# Tuning a minibinder against RsfS

The target was ribosomal silencing factor RsfS from an Omnitrophica bacterium.

Target sequence: MNASSSEVKAKVLKLLEFVLEKQANEPVILDVRKTGLSDYFIICSAPSEEQVRAIYNQVLKQCKKNKIKIYHRQDDELSCWVLLDFFDVILHVFTDEARYFYNLEYLWQPAIKMSSIPPAPKKSSKT

Starting binder: SEEEEMKELEEVLKEILELSKKMKPESAEVHEELVEGLKEDVENGVPVAPVLKVAKFIRELLRRR

Modelled complex:
Amino acid sequence: MNASSSEVKAKVLKLLEFVLEKQANEPVILDVRKTGLSDYFIICSAPSEEQVRAIYNQVLKQCKKNKIKIYHRQDDELSCWVLLDFFDVILHVFTDEARYFYNLEYLWQPAIKMSSIPPAPKKSSKT
Amino acid sequence: SEEEEMKELEEVLKEILELSKKMKPESAEVHEELVEGLKEDVENGVPVAPVLKVAKFIRELLRRR
Repeated sequence: MNASSSEVKAKVLKLLEFVLEKQANEPVILDVRKTGLSDYFIICSAPSEEQVRAIYNQVLKQCKKNKIKIYHRQDDELSCWVLLDFFDVILHVFTDEARYFYNLEYLWQPAIKMSSIPPAPKKSSKT
Repeated sequence: SEEEEMKELEEVLKEILELSKKMKPESAEVHEELVEGLKEDVENGVPVAPVLKVAKFIRELLRRR
């Protein structure tokens, strides 16, 4: 798949719209192009596995409607971490608890710039 | 078991670095940093199972390249 940079960013914005339509919590965009593995991750969350599934299903529905190709998906049963792989963009939907424990946002941070798309608010209980 | 998961993690991390040899030097350096970060997470008390799941995700991204 040979999408241009503007096409990839348009896909990111569309996918962001889809998760927000189903009230995903605090979506963030990570620019992972330096990894050579993908271009962007979208990370969002929801309070329960059922709500994670609802967001996932909404995105599937909207991708079919908008003819957005999905390369791989991992979605067996109720899960605390599901993903949709669009090759140049990967959407991650976690339960709120799993998002905290897996902490992908921190893991990638030394090698990545955060996008100019507004990040989720950070909460710090101590300095 | 956690011992089995730790052995599997070590194997997956080694495979990540092997697959990374086909990548540009800048990307390979990032992969080394990711591997070191995952090792540090385990050393700092993060459970092995979620770390292993992240490692497997990275491996799958490398395999599709």

All structures here were predicted, and every change in binding was computed from them rather than measured.

## Helix 3 and the surface around target W81

Round 1 introduced E33V+F57E+R65K, and computed binding went down. On binder helix 3, F57 had nestled among target F41, W81, L83, I90 and H92, whereas glutamate reached only W81 and L83. Binder V33, on helix 2, settled against target P110, and the terminal K65 exchanged a hydrogen bond to the target G36 backbone for contact with L37. Putting a charge into a largely hydrophobic patch was probably the main cost, although that mutation was not tested alone.

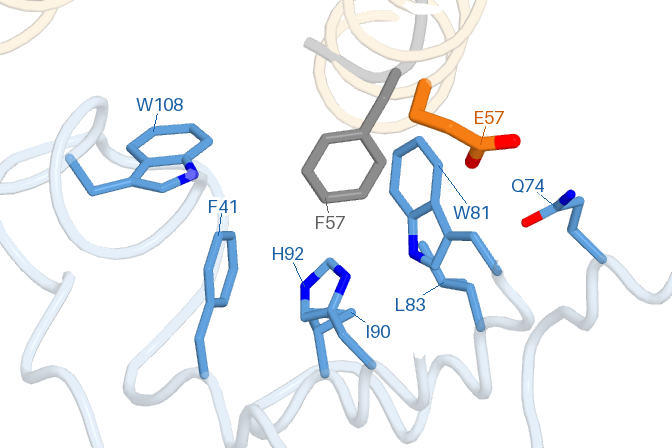
F57E near target F41, W81, L83, I90 and H92, with the old side chain gray, the new one orange and target residues blue. Each close-up shows one of several predicted models, with close polar atoms joined by dashes; the text goes by what most predictions agree on, which may be fewer bonds.

In round 2, K53R+V54L made a poorer predicted binder than the parent, still the starting design. Both helix 3 positions stayed against target W81 but let go of Y102, with the arginine reaching target L78 and the leucine reaching L107. Binder L38 also lost its contact with target L107. The larger side chains may have traded a useful hold on the tyrosine for less useful contacts nearby.

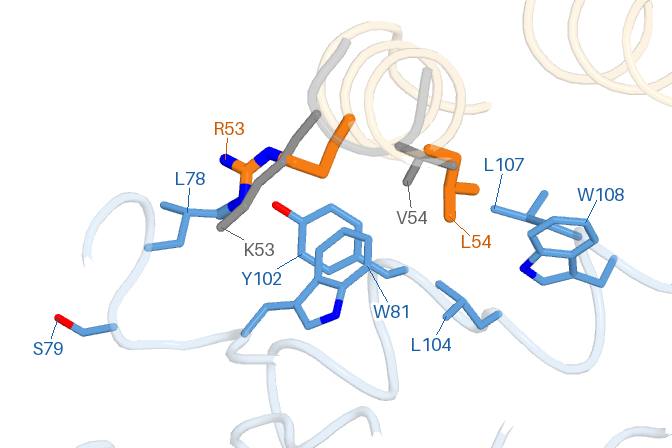
K53R+V54L beside target L78, W81, Y102, L104 and L107.

Predicted affinity was lower with M23F+S27Y+P50L in round 3. Binder S27, in the loop before helix 2, had hydrogen-bonded to the backbone of target K34 and T35; tyrosine lay against that stretch without the bonds. On helix 1, F23 lost methionine's contact with target G36. L50 added contact with target W81, but farther along helix 3, L61 came away from target F41 and I90. Any of these losses could have contributed.

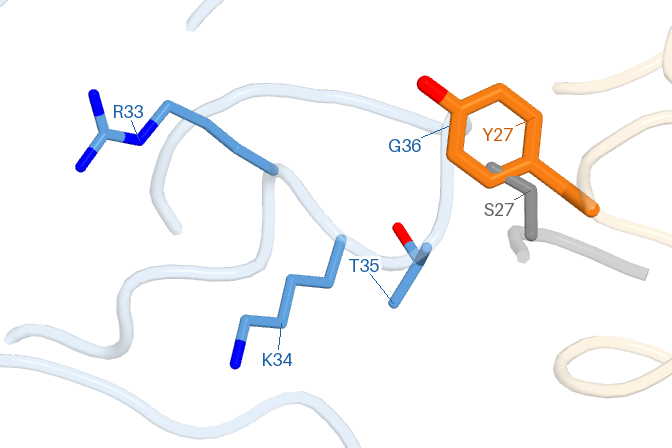
S27Y alongside target K34, T35 and G36.

Round 4 tried K53Y+L62A, which was predicted to bind worse. The tyrosine kept lysine's contacts with target W81 and Y102, added L78, and hydrogen-bonded to Q74 and E77. Near the end of helix 3, however, alanine hardly reached target L37, where leucine had rested. Binder M23 also lost target G36, and binder S27 lost its bond to target T35. These losses may have outweighed whatever the tyrosine offered.

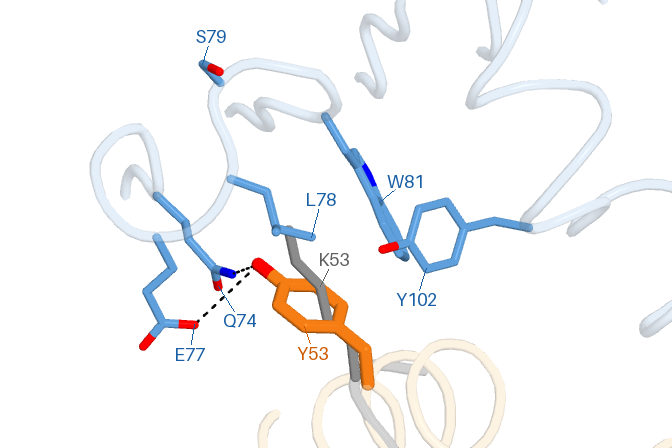
K53Y with target Q74, E77, L78, W81 and Y102.

Round 5 combined K53Y+R65K, and predicted binding was again weaker. This time the tyrosine touched target L78 and W81, with no hydrogen bonds and no contact with Y102. Binder K65 preserved the bond to the target G36 backbone and added contact with L37. Since the terminus seemed to lose little, position 53 was the likelier cause.

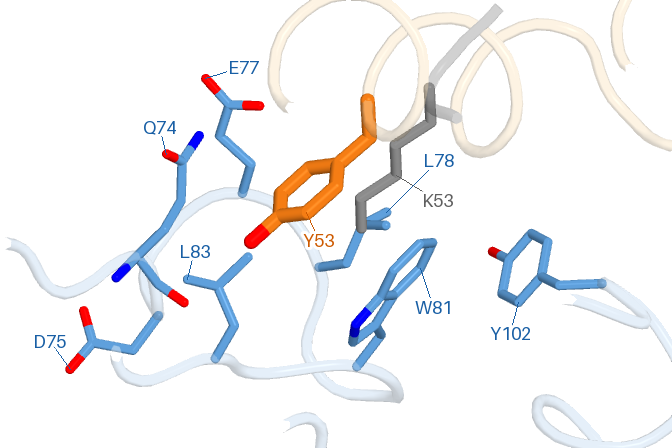
K53Y near target L78, W81, L83 and Y102.

## The ends of helix 3, from target L37 to Y102

With L61F+R65Y in round 6, computed binding went down sharply. In the parent, L61 had fitted against target L37, F41 and I90, while R65 bonded to the backbone of target G36. The mutant could not be placed reliably on RsfS, so there were no new contacts to interpret. Crowding by the aromatic rings was one possible explanation.

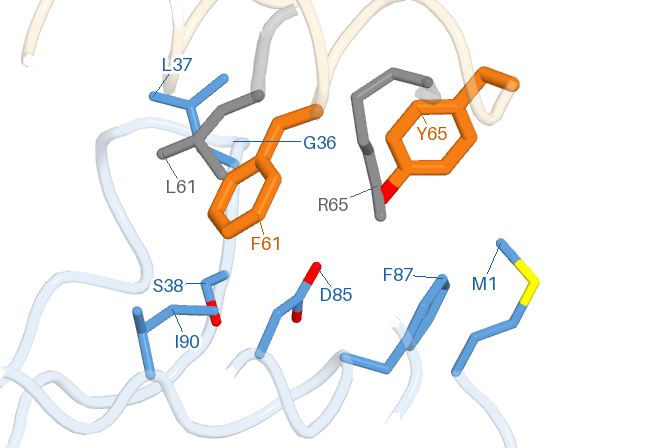
L61F+R65Y with target G36, L37, D85, F87 and I90.

Round 7 brought V46K+K53D, and predicted affinity was much higher. Where binder K53 had leaned on target W81 and Y102, aspartate touched Y102 and hydrogen-bonded to it. K46, in the loop before helix 3, brushed target F101 and N103, where valine had made no lasting contact. At the far end, binder R64 moved its hydrogen bonding from the target L37 and F87 backbone to H72.

A short carboxylate is a good acceptor for a tyrosine hydroxyl, which made D53 a plausible source of the gain, though its share could not be separated from that of K46. Both mutations were carried into the new parent.

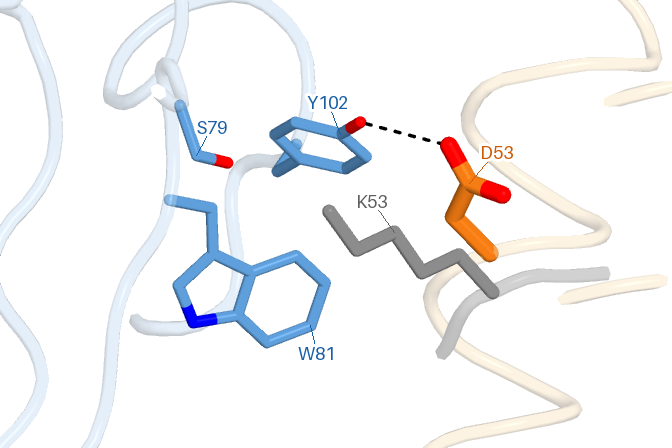
K53D next to target S79, W81 and Y102.

K46M+V54K, in round 8, was predicted to bind far worse than that new parent. Methionine gave up the loop's light contacts with target F101 and N103. K54 bonded to the backbone of target Y102 but lost valine's contact with W81, while binder L38 and R64 lost their respective contact with target L107 and bond to target H72. Lysine is costly to strip of water, and its new bond may not have repaid that cost in such hydrophobic surroundings.

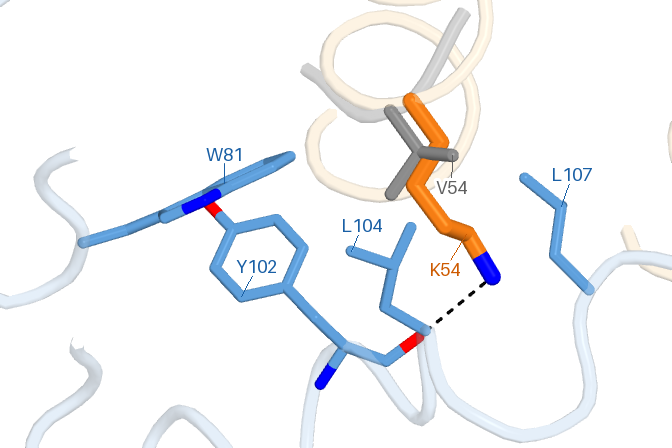
V54K among target W81, Y102, L104 and L107.

Predicted binding was weaker in round 9, which tested D53I+R65Y. Isoleucine spread across target L78, W81 and Y102 but could not reproduce aspartate's hydrogen bond. In this parent, binder R65 had formed a salt bridge with target D85 and a bond to the F87 backbone, and tyrosine lost both. Helix 3 gained hydrophobic contacts with target L107 and F41, apparently too little to replace the polar ones.

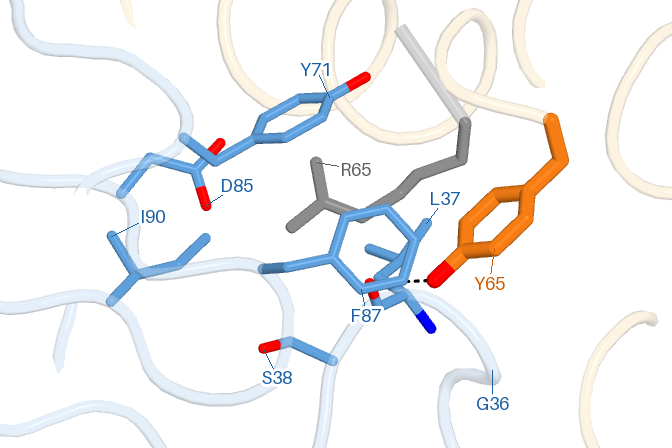
R65Y near target L37, D85 and F87.

Round 10 paired P50F+V54S and produced a better predicted binder. Early in helix 3, proline had touched only target Y102, whereas phenylalanine covered both F101 and Y102. Serine merely grazed target W81, Y102, L104 and L107, a looser fit than valine's. Elsewhere, binder L61 regained target F41 and binder R64 left target H72. Packing between aromatic rings could explain the gain, and the smaller residue at 54 may have given the helix room to settle. The parent now carried both mutations.

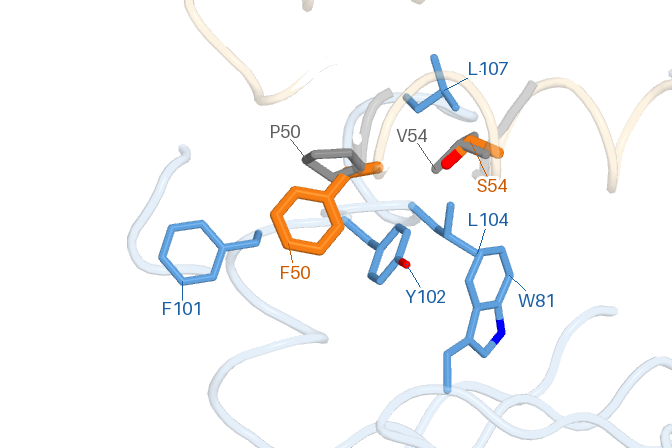
P50F+V54S with target W81, F101, Y102, L104 and L107.

## The target stretch from K34 to L37

In round 11, S27V+H31L+L61I sent computed binding down a long way. Binder S27 and H31, around the start of helix 2, had hydrogen-bonded to the target backbone, the serine at K34 and T35 and the histidine at T35. Their nonpolar replacements could not do so. I61 retained target L37 and I90 but lost F41, and binder R64 lost bonds to the target backbone as well. Leaving backbone groups without polar partners probably hurt, though the altered shape at 61 may also have mattered.

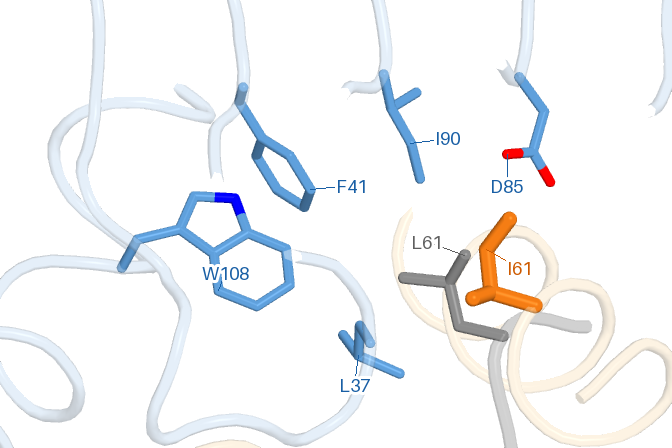
L61I beside target L37, F41 and I90.

Round 12 made L13M+V30E+E60D, and predicted affinity was higher. Of these, only position 30 on helix 2 touched RsfS consistently: valine had rested on target A111, while glutamate lay against K34 and T35. An acid may suit the neighborhood of that lysine, although no salt bridge appeared between them. Binder R64 also returned to target H72, and binder R65 gained a salt bridge with target D85. Indirect effects from M13 or D60 remained possible, and all three mutations passed into the parent.

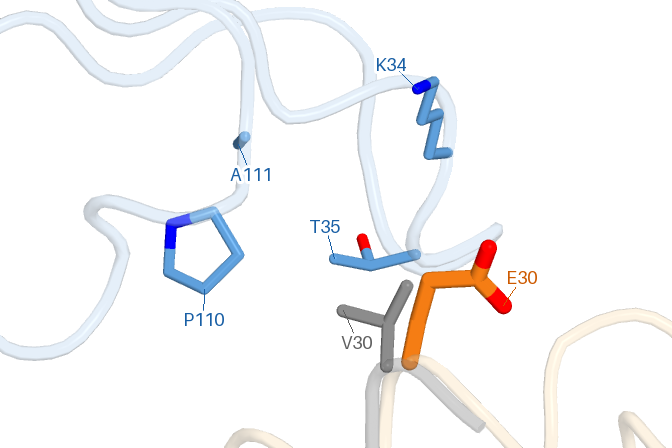
V30E near target K34, T35, P110 and A111.

## Target Y102 and the binder's C-terminus

Round 13 restored two starting residues with F50P+D53K, and the design was predicted to bind worse. Both still touched target Y102, but proline no longer reached F101 and lysine lacked aspartate's hydrogen bond. Binder K46 also lost a bond to the target Y102 backbone. This supported the value of that aromatic site without showing which reversal cost more.

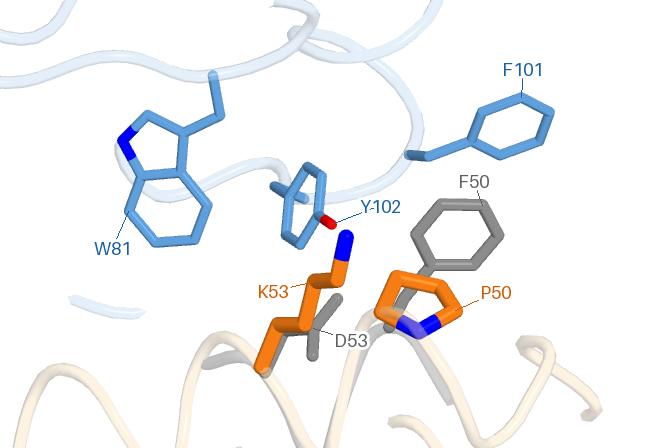
F50P+D53K beside target W81, F101 and Y102.

Computed binding was essentially unchanged by E33K+D53N+R64N in round 14, so the parent was kept. Asparagine preserved the hydrogen bond to target Y102, suggesting that a short polar side chain mattered more at 53 than a negative charge. Binder position 33 made no lasting contact before or after. N64 lost arginine's interactions with target H72 and D85 and instead bonded through its own backbone to target Y71. Those arginine contacts seemed replaceable, unless opposing effects canceled out.

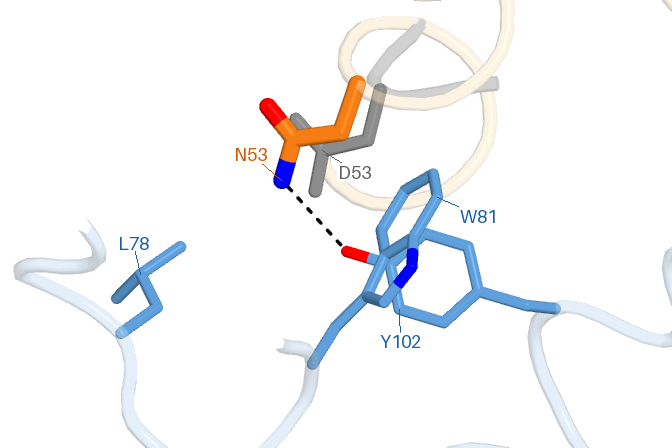
D53N with target L78, W81 and Y102.

D53K+S54I gave a far poorer predicted binder in round 15. Lysine touched target W81 and Y102 without the hydrogen bond, and isoleucine pressed against W81, Y102 and L104, which serine had only skimmed. At the C-terminus, binder R64 shifted from target H72 to L37 and F87, and binder R65 lost its salt bridge. The drop exceeded that of round 13, which shared D53K, hinting that bulk at 54 was unwelcome.

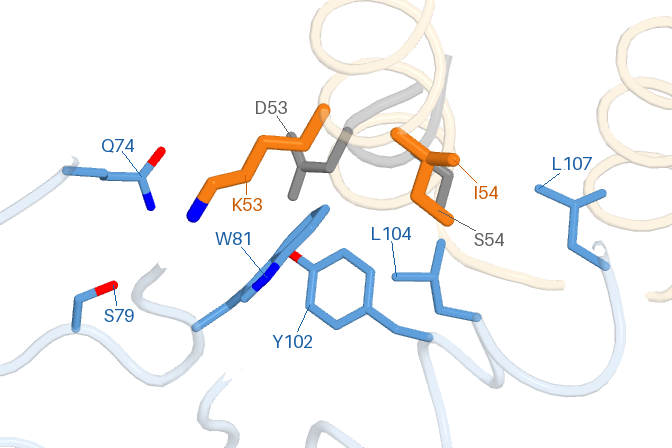
D53K+S54I among target W81, Y102, L104 and L107.

Round 16 tested L34T+S54V, and predicted binding was weaker. On helix 2, L34 had lain against target L107 and W108; threonine kept the former contact and met the tryptophan with a hydrogen bond instead. Valine restored closer contact with target W81 and Y102, but binder F57 lost target W108 and binder S27 lost target T35. Thinner hydrophobic cover on the tryptophan, extra bulk at 54, or both could have been responsible.

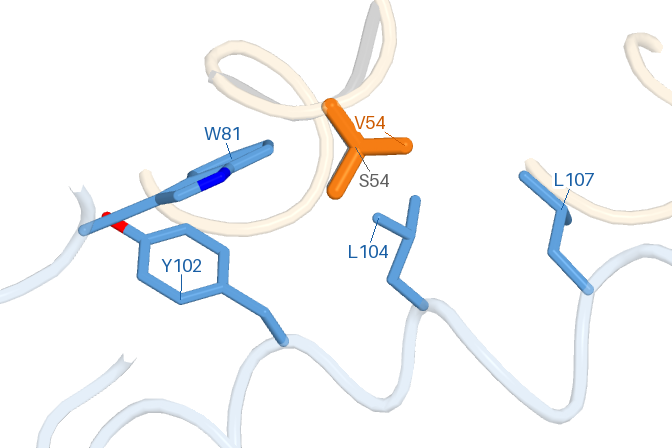
S54V near target W81, Y102, L104 and L107.

With F50Y+R65K in round 17, predicted affinity stayed about level, and neither mutation was kept. Tyrosine covered target F101 and Y102 as phenylalanine had, consistent with the ring being the useful feature. K65 gave up arginine's interactions with target L37, D85 and F87 and bonded through its backbone to target Y71. Binder R64 left target H72 and took over the bonds to the L37 and F87 backbone, which may have cushioned the change.

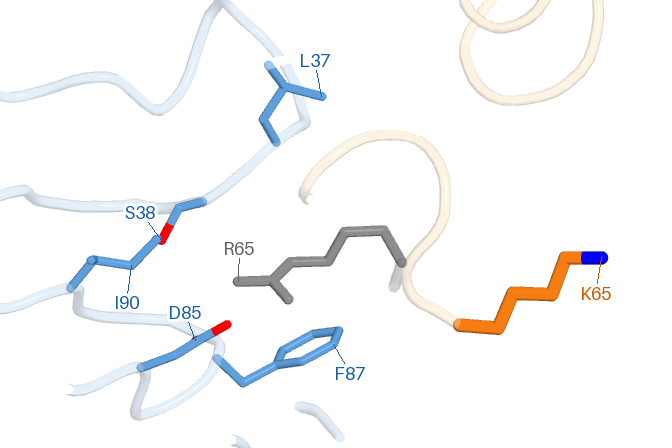
R65K beside target L37, D85 and F87.

## What RsfS wants from a binder

The best design came from round 12. It carried L13M+V30E+V46K+P50F+K53D+V54S+E60D and was predicted to bind far better than the start.

Final binder: SEEEEMKELEEVMKEILELSKKMKPESAEEHEELVEGLKEDVENGKPVAFVLDSAKFIRDLLRRR

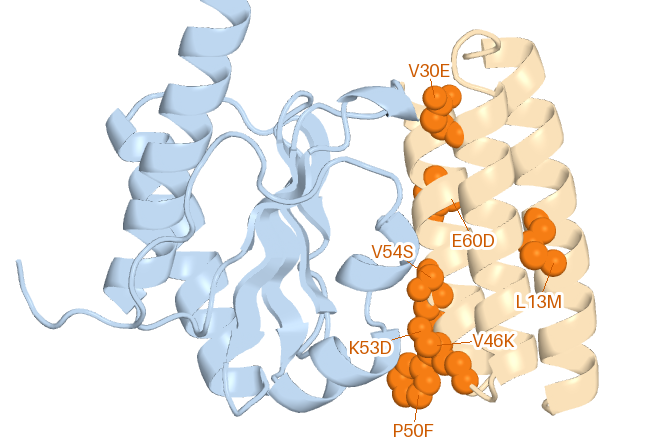
The whole final complex, with the target pale blue, the binder pale orange and side chains that differ from the start shown as orange spheres.

Every round changed several residues, so the preferences at single positions remain inferences. The predictions favored a hydrophobic center, with binder F57 against target F41, W81, L83, H92 and W108. Around it, binder L34, L38 and I58 covered target L107 and W108, while binder L61 and L62 met target L37, with the former also reaching I90.

Near target F101 and Y102, they favored an aromatic ring at binder position 50, a short hydrogen-bonding residue such as aspartate or asparagine at 53, a small serine at 54, and lysine at 46 within reach of the backbone. Along target K34 and T35, they favored keeping the hydrogen bonds of binder S27 and H31, with glutamate at 30. The binder's arginines at 64 and 65 supplied polar contacts around target D85, though each could be replaced in one setting where the other remained.

The changes to avoid, judging by the combinations with weaker predicted binding, were a charge at binder position 57, long basic or bulky residues at 53, larger side chains at 54, nonpolar replacements at 27 and 31, and substitution of the leucines at 34, 61 and 62. Added contact often failed to raise predicted affinity when it came at the expense of a well-placed hydrogen bond.